# Reading a nanobody interface with a bacterial DUF1902 protein

A phenylalanine in a loop of the target is the landmark of this site, with nanobody side chains from the CDRs and framework gathered around it. It lies just ahead of a strand that pairs with the binder's CDR3, backbone to backbone. The target is a bacterial DUF1902 domain-containing protein, possibly just one domain of it. All structures here are modelled and all outcomes predicted, with nothing measured.

Target sequence: MNMELLIWHDGSNWVVKNERLTLSAPTLEELDVEVERFLRGSGMLREGETAEVFMTFDNSTIPQWIRQYAQHYFNRVLEVRG

Starting nanobody: EVQLVESGGGVVQPGGSLRLSCAASGFTISRYFLYWYRQAAGIERELIASISILGRTTYVDSVKGRFTISRDNSENTMYLQMNSLRAEDTGLYYCAANIHYVYSSGEVIYYAYWGQGTLVTVSS

Numbering runs sequentially along each chain and follows no antibody scheme. Each variant is compared with the parent sequence, meaning the best design at that point.

## 1. Tyr101 to His

Assessed with Tyr101 swapped to His, the binder is predicted to underperform the parent sequence badly. This CDR3 tyrosine hydrogen-bonds to target Glu52 and Glu79 and rests against Val77. Histidine may be too short to bridge those glutamates, but the variant cannot be placed reliably on the target, so that remains a guess.

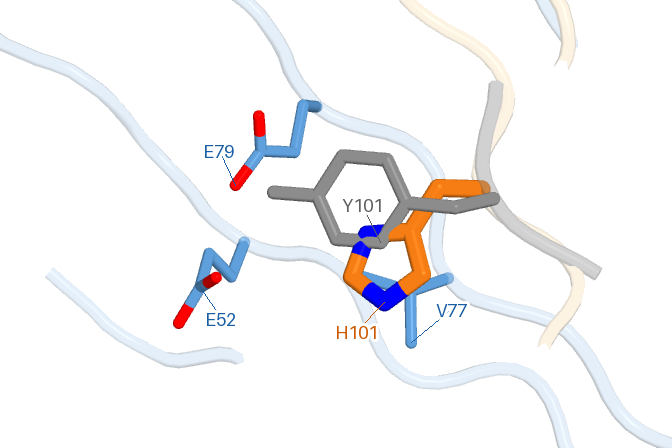
Tyr101 to His, with the old side chain gray, the new one orange, and target Glu52, Val77 and Glu79 blue. Throughout, dashed lines are the polar contacts of just the one model drawn; some don't hold up in repeat predictions, and the text doesn't count them.

## 2. Asn98 to Tyr

Introduced into the parent sequence, Asn98 to Tyr produces a predicted loss in binding. In CDR3, Asn98 touches target Phe74 and hydrogen-bonds to the backbone of Asn75. Tyrosine keeps only the Phe74 contact, while binder Tyr35 stops packing against Asn75 and binder Trp114 leaves Phe74. The larger ring probably crowds its neighbours.

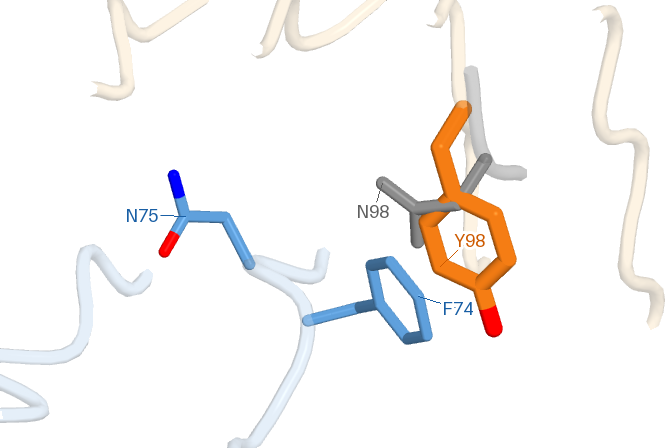
Asn98 to Tyr beside target Phe74 and Asn75.

## 3. Val102 to Ile

Against the target, Val102 to Ile makes for a better predicted binder. Both residues form CDR3 backbone hydrogen bonds with target Val77 and Glu79 and lean on Leu78. Isoleucine also reaches target Arg76, and binder Leu54 picks up target Glu4. The extra carbon plausibly adds packing while preserving the beta-branched shape that suits a strand. Ile102 is carried forward.

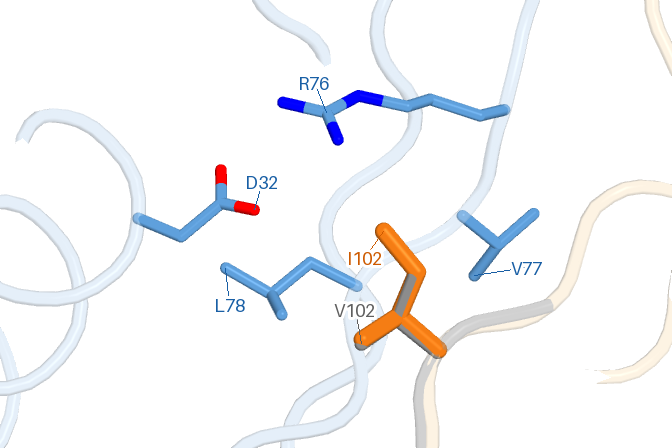
Val102 to Ile with target Asp32, Arg76, Val77 and Leu78.

## 4. Ile53 to Pro

When you put Ile53 to Pro into the binder, predicted affinity rises. This CDR2 position lies against target Phe54 before and after, and neighbouring binder Leu54 gains a contact with target Asn2. Proline restricts the backbone, so it may hold the loop in a useful shape. Pro53 joins Ile102 in the parent sequence.

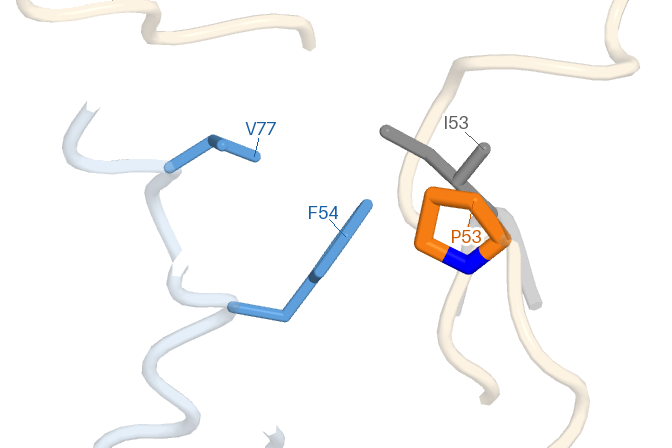
Ile53 to Pro near target Phe54 and Val77.

## 5. His100 to Met

With His100 to Met in place, modelled binding is weaker than for the parent sequence. Methionine preserves this CDR3 position's packing against target Arg76 and its backbone pairing with Val77. Elsewhere, binder Phe33 loses target Val77, binder Trp114 loses Phe74, and binder Ser104 trades its backbone pairing with Glu79 for contact with Arg81. A flexible chain may brace the loop less well than a ring, though the local contacts show no cause.

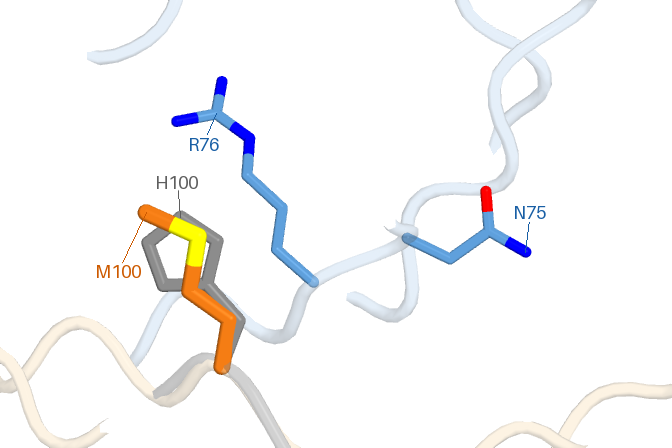
His100 to Met alongside target Asn75 and Arg76.

## 6. Asn98 to Val

Assessed with Asn98 swapped to Val, the binder is predicted to perform like the parent sequence. Valine still touches target Phe74 but cannot make the side-chain hydrogen bond to Asn75. Binder Ala112 and Trp114 come off Phe74, and the salt bridge from binder Arg56 to target Glu4 opens. That these losses are tolerated suggests compactness matters more than hydrogen bonding at position 98. Asn98 stays.

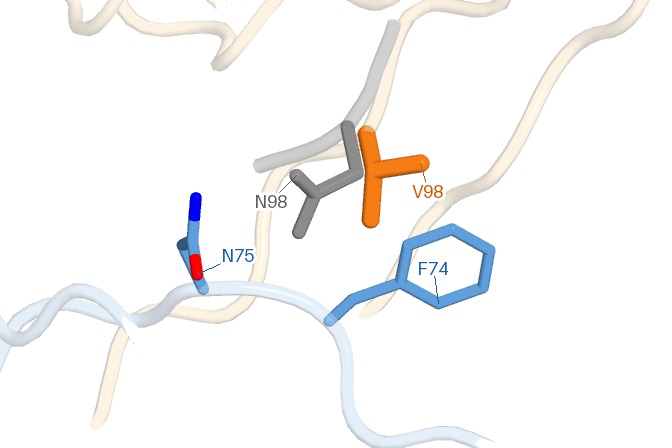
Asn98 to Val next to target Phe74 and Asn75.

## 7. Pro53 to Phe

Introduced into the parent sequence, Pro53 to Phe produces a computed loss in binding. The ring retains target Phe54 and adds Val77, yet binder Leu54 loses target Asn2 and binder Ser104 loses its backbone pairing with Glu79. Since proline outdoes both isoleucine and phenylalanine, loop shape seems to count for more here than hydrophobic area.

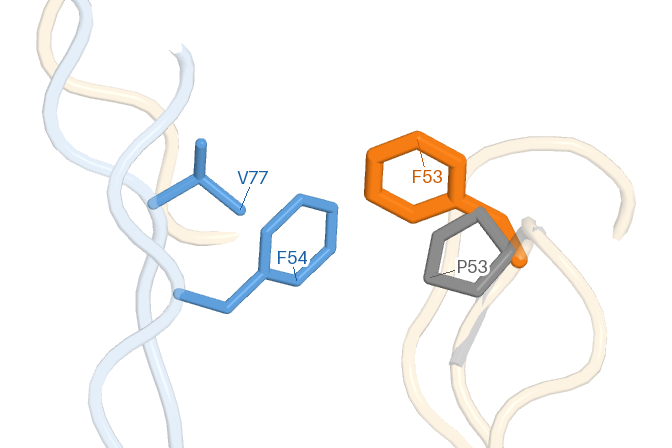
Pro53 to Phe near target Phe54 and Val77, with the old binder overlaid on the new pose.

## 8. Tyr101 to Val

Against the target, Tyr101 to Val makes for a much worse binder in the prediction. Valine only grazes target Val77 and Glu79, and the hydrogen bonds to Glu52 and Glu79 vanish. Binder Ser104 also gives up hydrogen bonds to Glu79, although binder Tyr103 now meets that residue. Together with the histidine result, this points to a need for tyrosine's combination of reach, ring and hydroxyl.

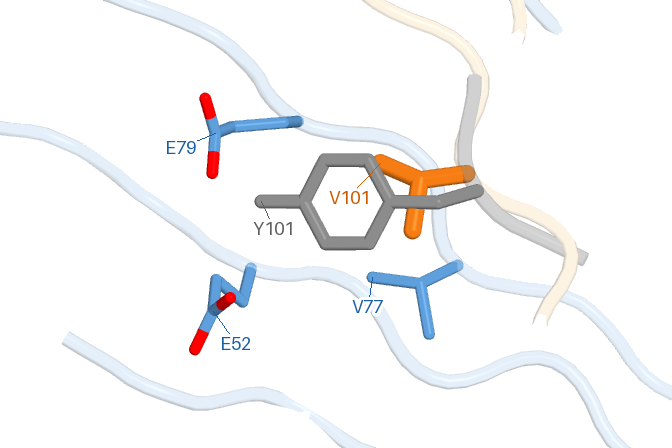
Tyr101 to Val facing target Glu52, Val77 and Glu79.

## 9. Tyr35 to Leu

When you put Tyr35 to Leu into the binder, predicted affinity holds. The CDR1 tyrosine sits against target Phe74 and Asn75 and hydrogen-bonds to the latter, whereas leucine merely brushes Asn75. The binder shifts: its Phe33 exchanges target Val77 for Met55 and Thr56, and its Leu47 finds Gln71. These new contacts may offset the losses, but the swap is not kept.

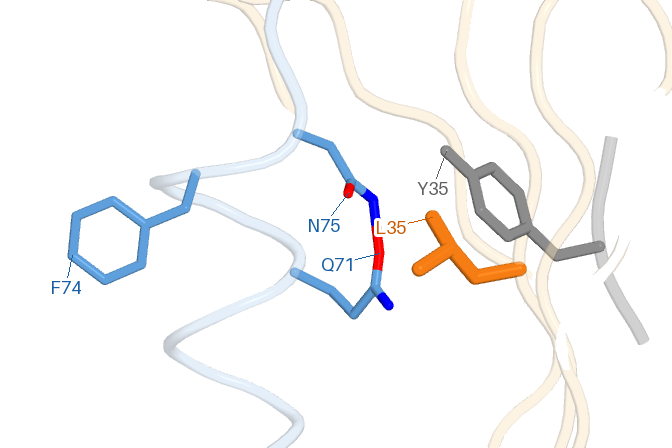
Tyr35 to Leu with target Gln71, Phe74 and Asn75.

## 10. Tyr35 to Trp

With Tyr35 to Trp in place, binding is expected to be weaker than for the parent sequence. Tryptophan contacts target Gln71, His72 and Asn75, giving up Phe74 and the hydrogen bonds. The binder moves again, and this time its Ser104 loses backbone pairing with target Glu79. Leucine manages without tyrosine's hydrogen bonds, so bulk is the likelier problem.

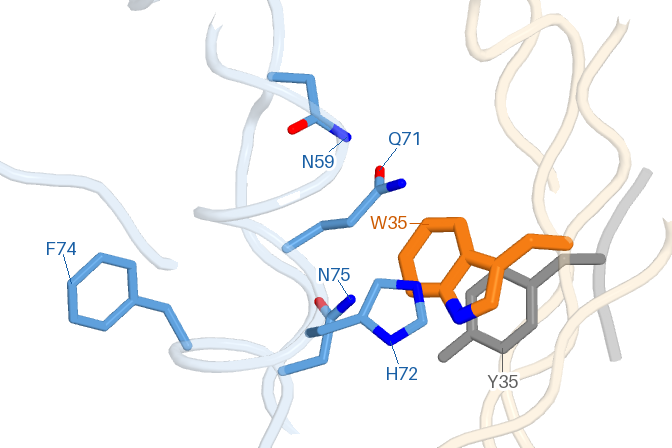
Tyr35 to Trp among target Gln71, His72, Phe74 and Asn75.

## 11. Asn98 to Tyr

Assessed with Asn98 swapped to Tyr, now alongside Pro53 and Ile102, the binder is predicted to fall far short of the parent sequence. Tyrosine again keeps target Phe74 and loses the bond to Asn75. Binder Ala112 leaves Phe74, and CDR2 loses its contact with target Asn2 and its salt bridge to Glu4. Given that valine is tolerated, crowding remains the likely explanation.

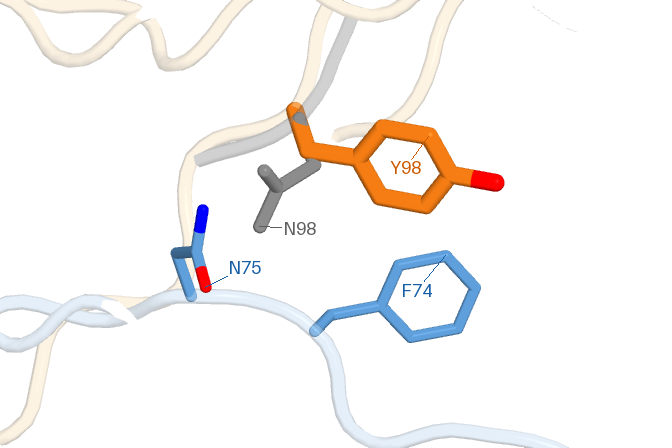
Asn98 to Tyr shown with target Phe74 and Asn75.

## 12. Ser104 to Arg

Introduced into the parent sequence, Ser104 to Arg produces a large predicted loss in binding. This CDR3 serine hydrogen-bonds to target Glu79 through both backbone and side chain, and touches Val80. Arginine forms a salt bridge with Glu79, but loses the backbone pairing and brings positive charge close to target Arg81. Repulsion and a poorer fit probably outweigh the new bridge.

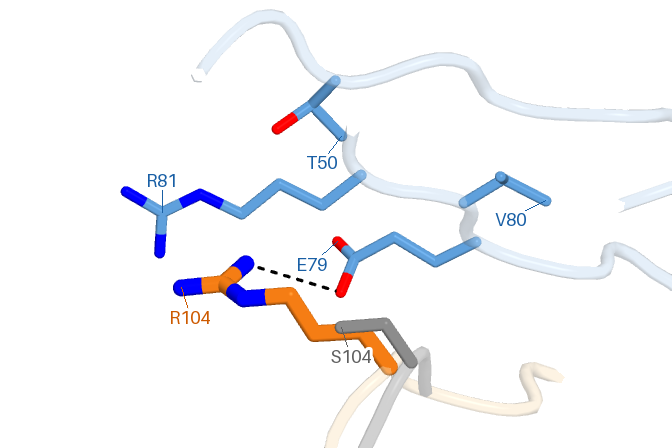
Ser104 to Arg near target Glu79, Val80 and Arg81.

## 13. Leu54 to Asp

Against the target, Leu54 to Asp makes for a worse modelled binder. Leucine in CDR2 nestles against target Asn2, Glu4 and Phe54, while aspartate finds no lasting contact. Binder Pro53 also loses target Phe54, and binder Phe33 loses Arg76. A carboxylate is presumably unwelcome beside an aromatic ring and another acid.

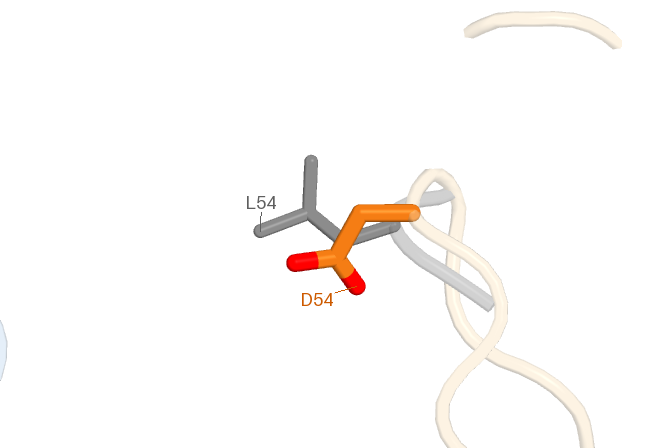
Leu54 to Asp, with the old binder overlaid on the new pose and no target residue near enough to draw.

## 14. Phe33 to Leu

When you put Phe33 to Leu into the binder, predicted affinity falls steeply. The CDR1 phenylalanine spans target Phe54, Asn75, Arg76 and Val77. Leucine reaches only Asn75, and binder Ala112 slips off target Phe74. Hydrophobicity alone looks insufficient for this patch, which seems to need a broad, flat ring.

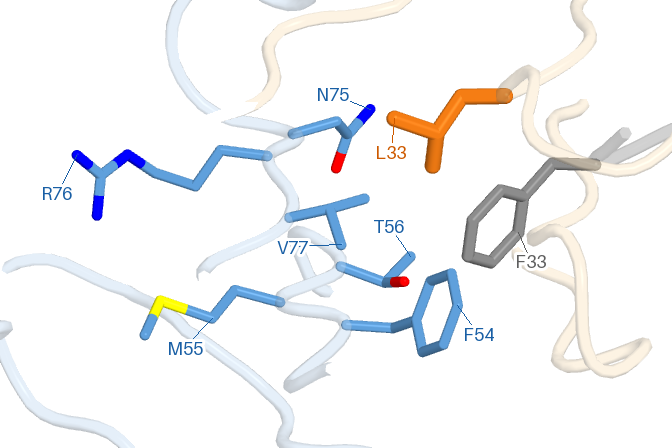
Phe33 to Leu amid target Phe54, Asn75, Arg76 and Val77.

## 15. Ser104 to Met

With Ser104 to Met in place, computed binding is far weaker than for the parent sequence. Methionine reaches target Asp32, Val33, Glu36 and Leu78 while keeping Val80 and the backbone pairing with Glu79. However, serine's other hydrogen bonds to Glu79 disappear, and binder Tyr101 lets go of that glutamate too. The added packing apparently cannot repay the damage to this polar network.

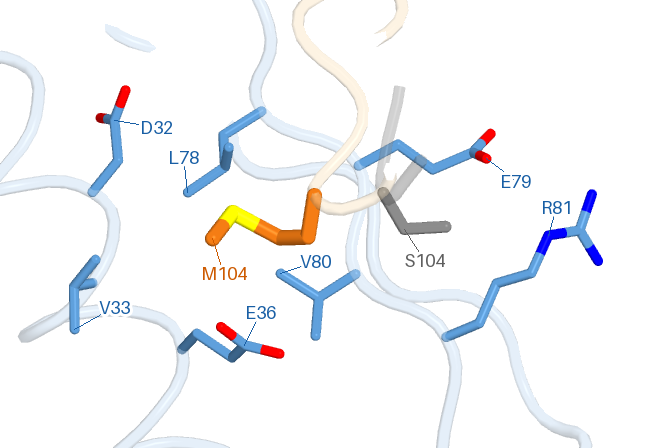
Ser104 to Met with target Asp32, Val33, Glu36, Leu78, Glu79 and Val80.

## 16. Ser104 to His

Assessed with Ser104 swapped to His, the binder is expected to roughly match the parent sequence. Histidine lacks serine's side-chain bond to target Glu79 but keeps the bonds made by the backbone, and it lies against Glu79 and Arg81. Binder Arg56 loses its salt bridge. Arginine and methionine each disrupt part of that backbone bonding, which may explain why histidine fares better than they do. Ser104 stays.

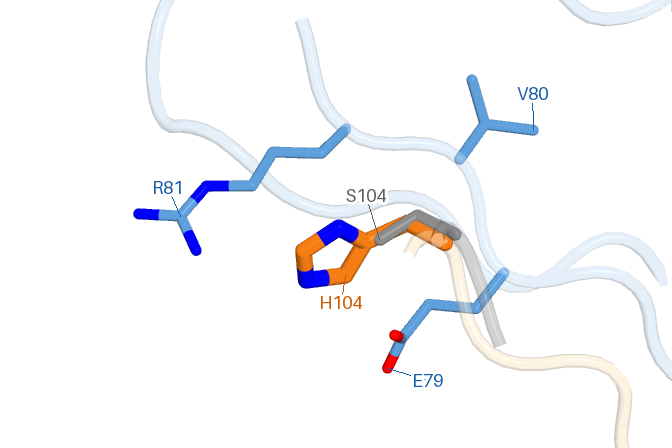
Ser104 to His beside target Glu79, Val80 and Arg81.

## 17. Tyr103 to Phe

Introduced into the parent sequence, Tyr103 to Phe produces essentially no net change in predicted binding. Either ring at this CDR3 position only skims target Glu79, so the hydroxyl probably contributes little. Binder Arg56 loses its salt bridge and binder Ser104 its backbone pairing, without evident cost. Tyr103 is retained.

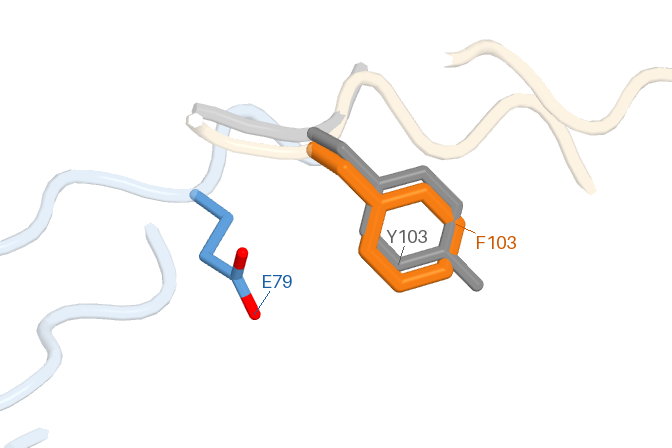
Tyr103 to Phe near target Glu79.

## 18. Ile102 to Tyr

Against the target, Ile102 to Tyr makes for a far worse predicted binder. Tyrosine keeps the packing against target Arg76 and Leu78 and the backbone bonds to Val77 and Glu79. Binder Ser104 loses its backbone pairing, but the previous variant tolerates that, so the contacts don't explain so large a drop. The ring may simply fit less comfortably than valine or isoleucine.

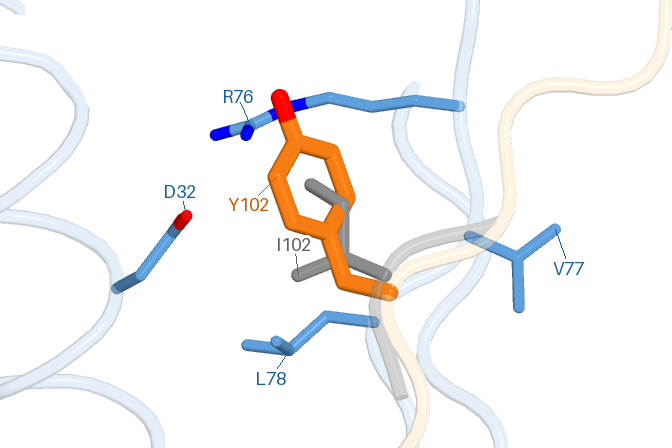
Ile102 to Tyr with target Asp32, Arg76, Val77 and Leu78.

## The resulting design

The best design carries Ile53 to Pro and Val102 to Ile. It is predicted to bind far better than the starting nanobody, and its interface is modelled with confidence.

Final sequence: EVQLVESGGGVVQPGGSLRLSCAASGFTISRYFLYWYRQAAGIERELIASISPLGRTTYVDSVKGRFTISRDNSENTMYLQMNSLRAEDTGLYYCAANIHYIYSSGEVIYYAYWGQGTLVTVSS

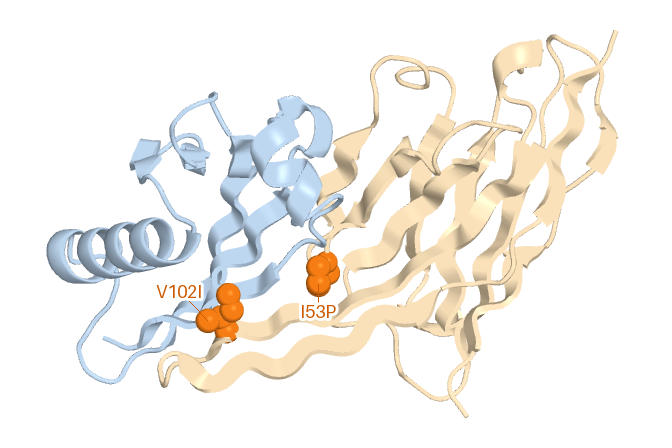
The whole final complex, with the target pale blue, the binder pale orange, and binder Pro53 and Ile102 as orange spheres.

## What this target wants

The predictions favor a CDR3 that pairs with the target strand at Val77 and Glu79. Along that stretch of the binder, they prefer histidine to methionine at 100, tyrosine at 101 to bridge target Glu52 and Glu79, and isoleucine at 102 against target Arg76 and Leu78. Binder position 104 does best with a residue that preserves its backbone bonds to Glu79, as serine and histidine do.

Elsewhere on the binder, they favor an aromatic ring at 33, proline at 53 and hydrophobic leucine at 54, all touching target Phe54, plus a compact residue at 98 beside target Phe74. There is some freedom: leucine is tolerated at 35 and phenylalanine at 103, and several variants lose the Arg56 salt bridge with little predicted effect.

The models argue against large rings at binder positions 53, 98 and 102, tryptophan at 35, smaller side chains at 33 and 101, an acid at 54, and long arginine or methionine side chains at 104. Several of those swaps add contacts and still lower predicted affinity, so check what a new side chain displaces as well as what it touches.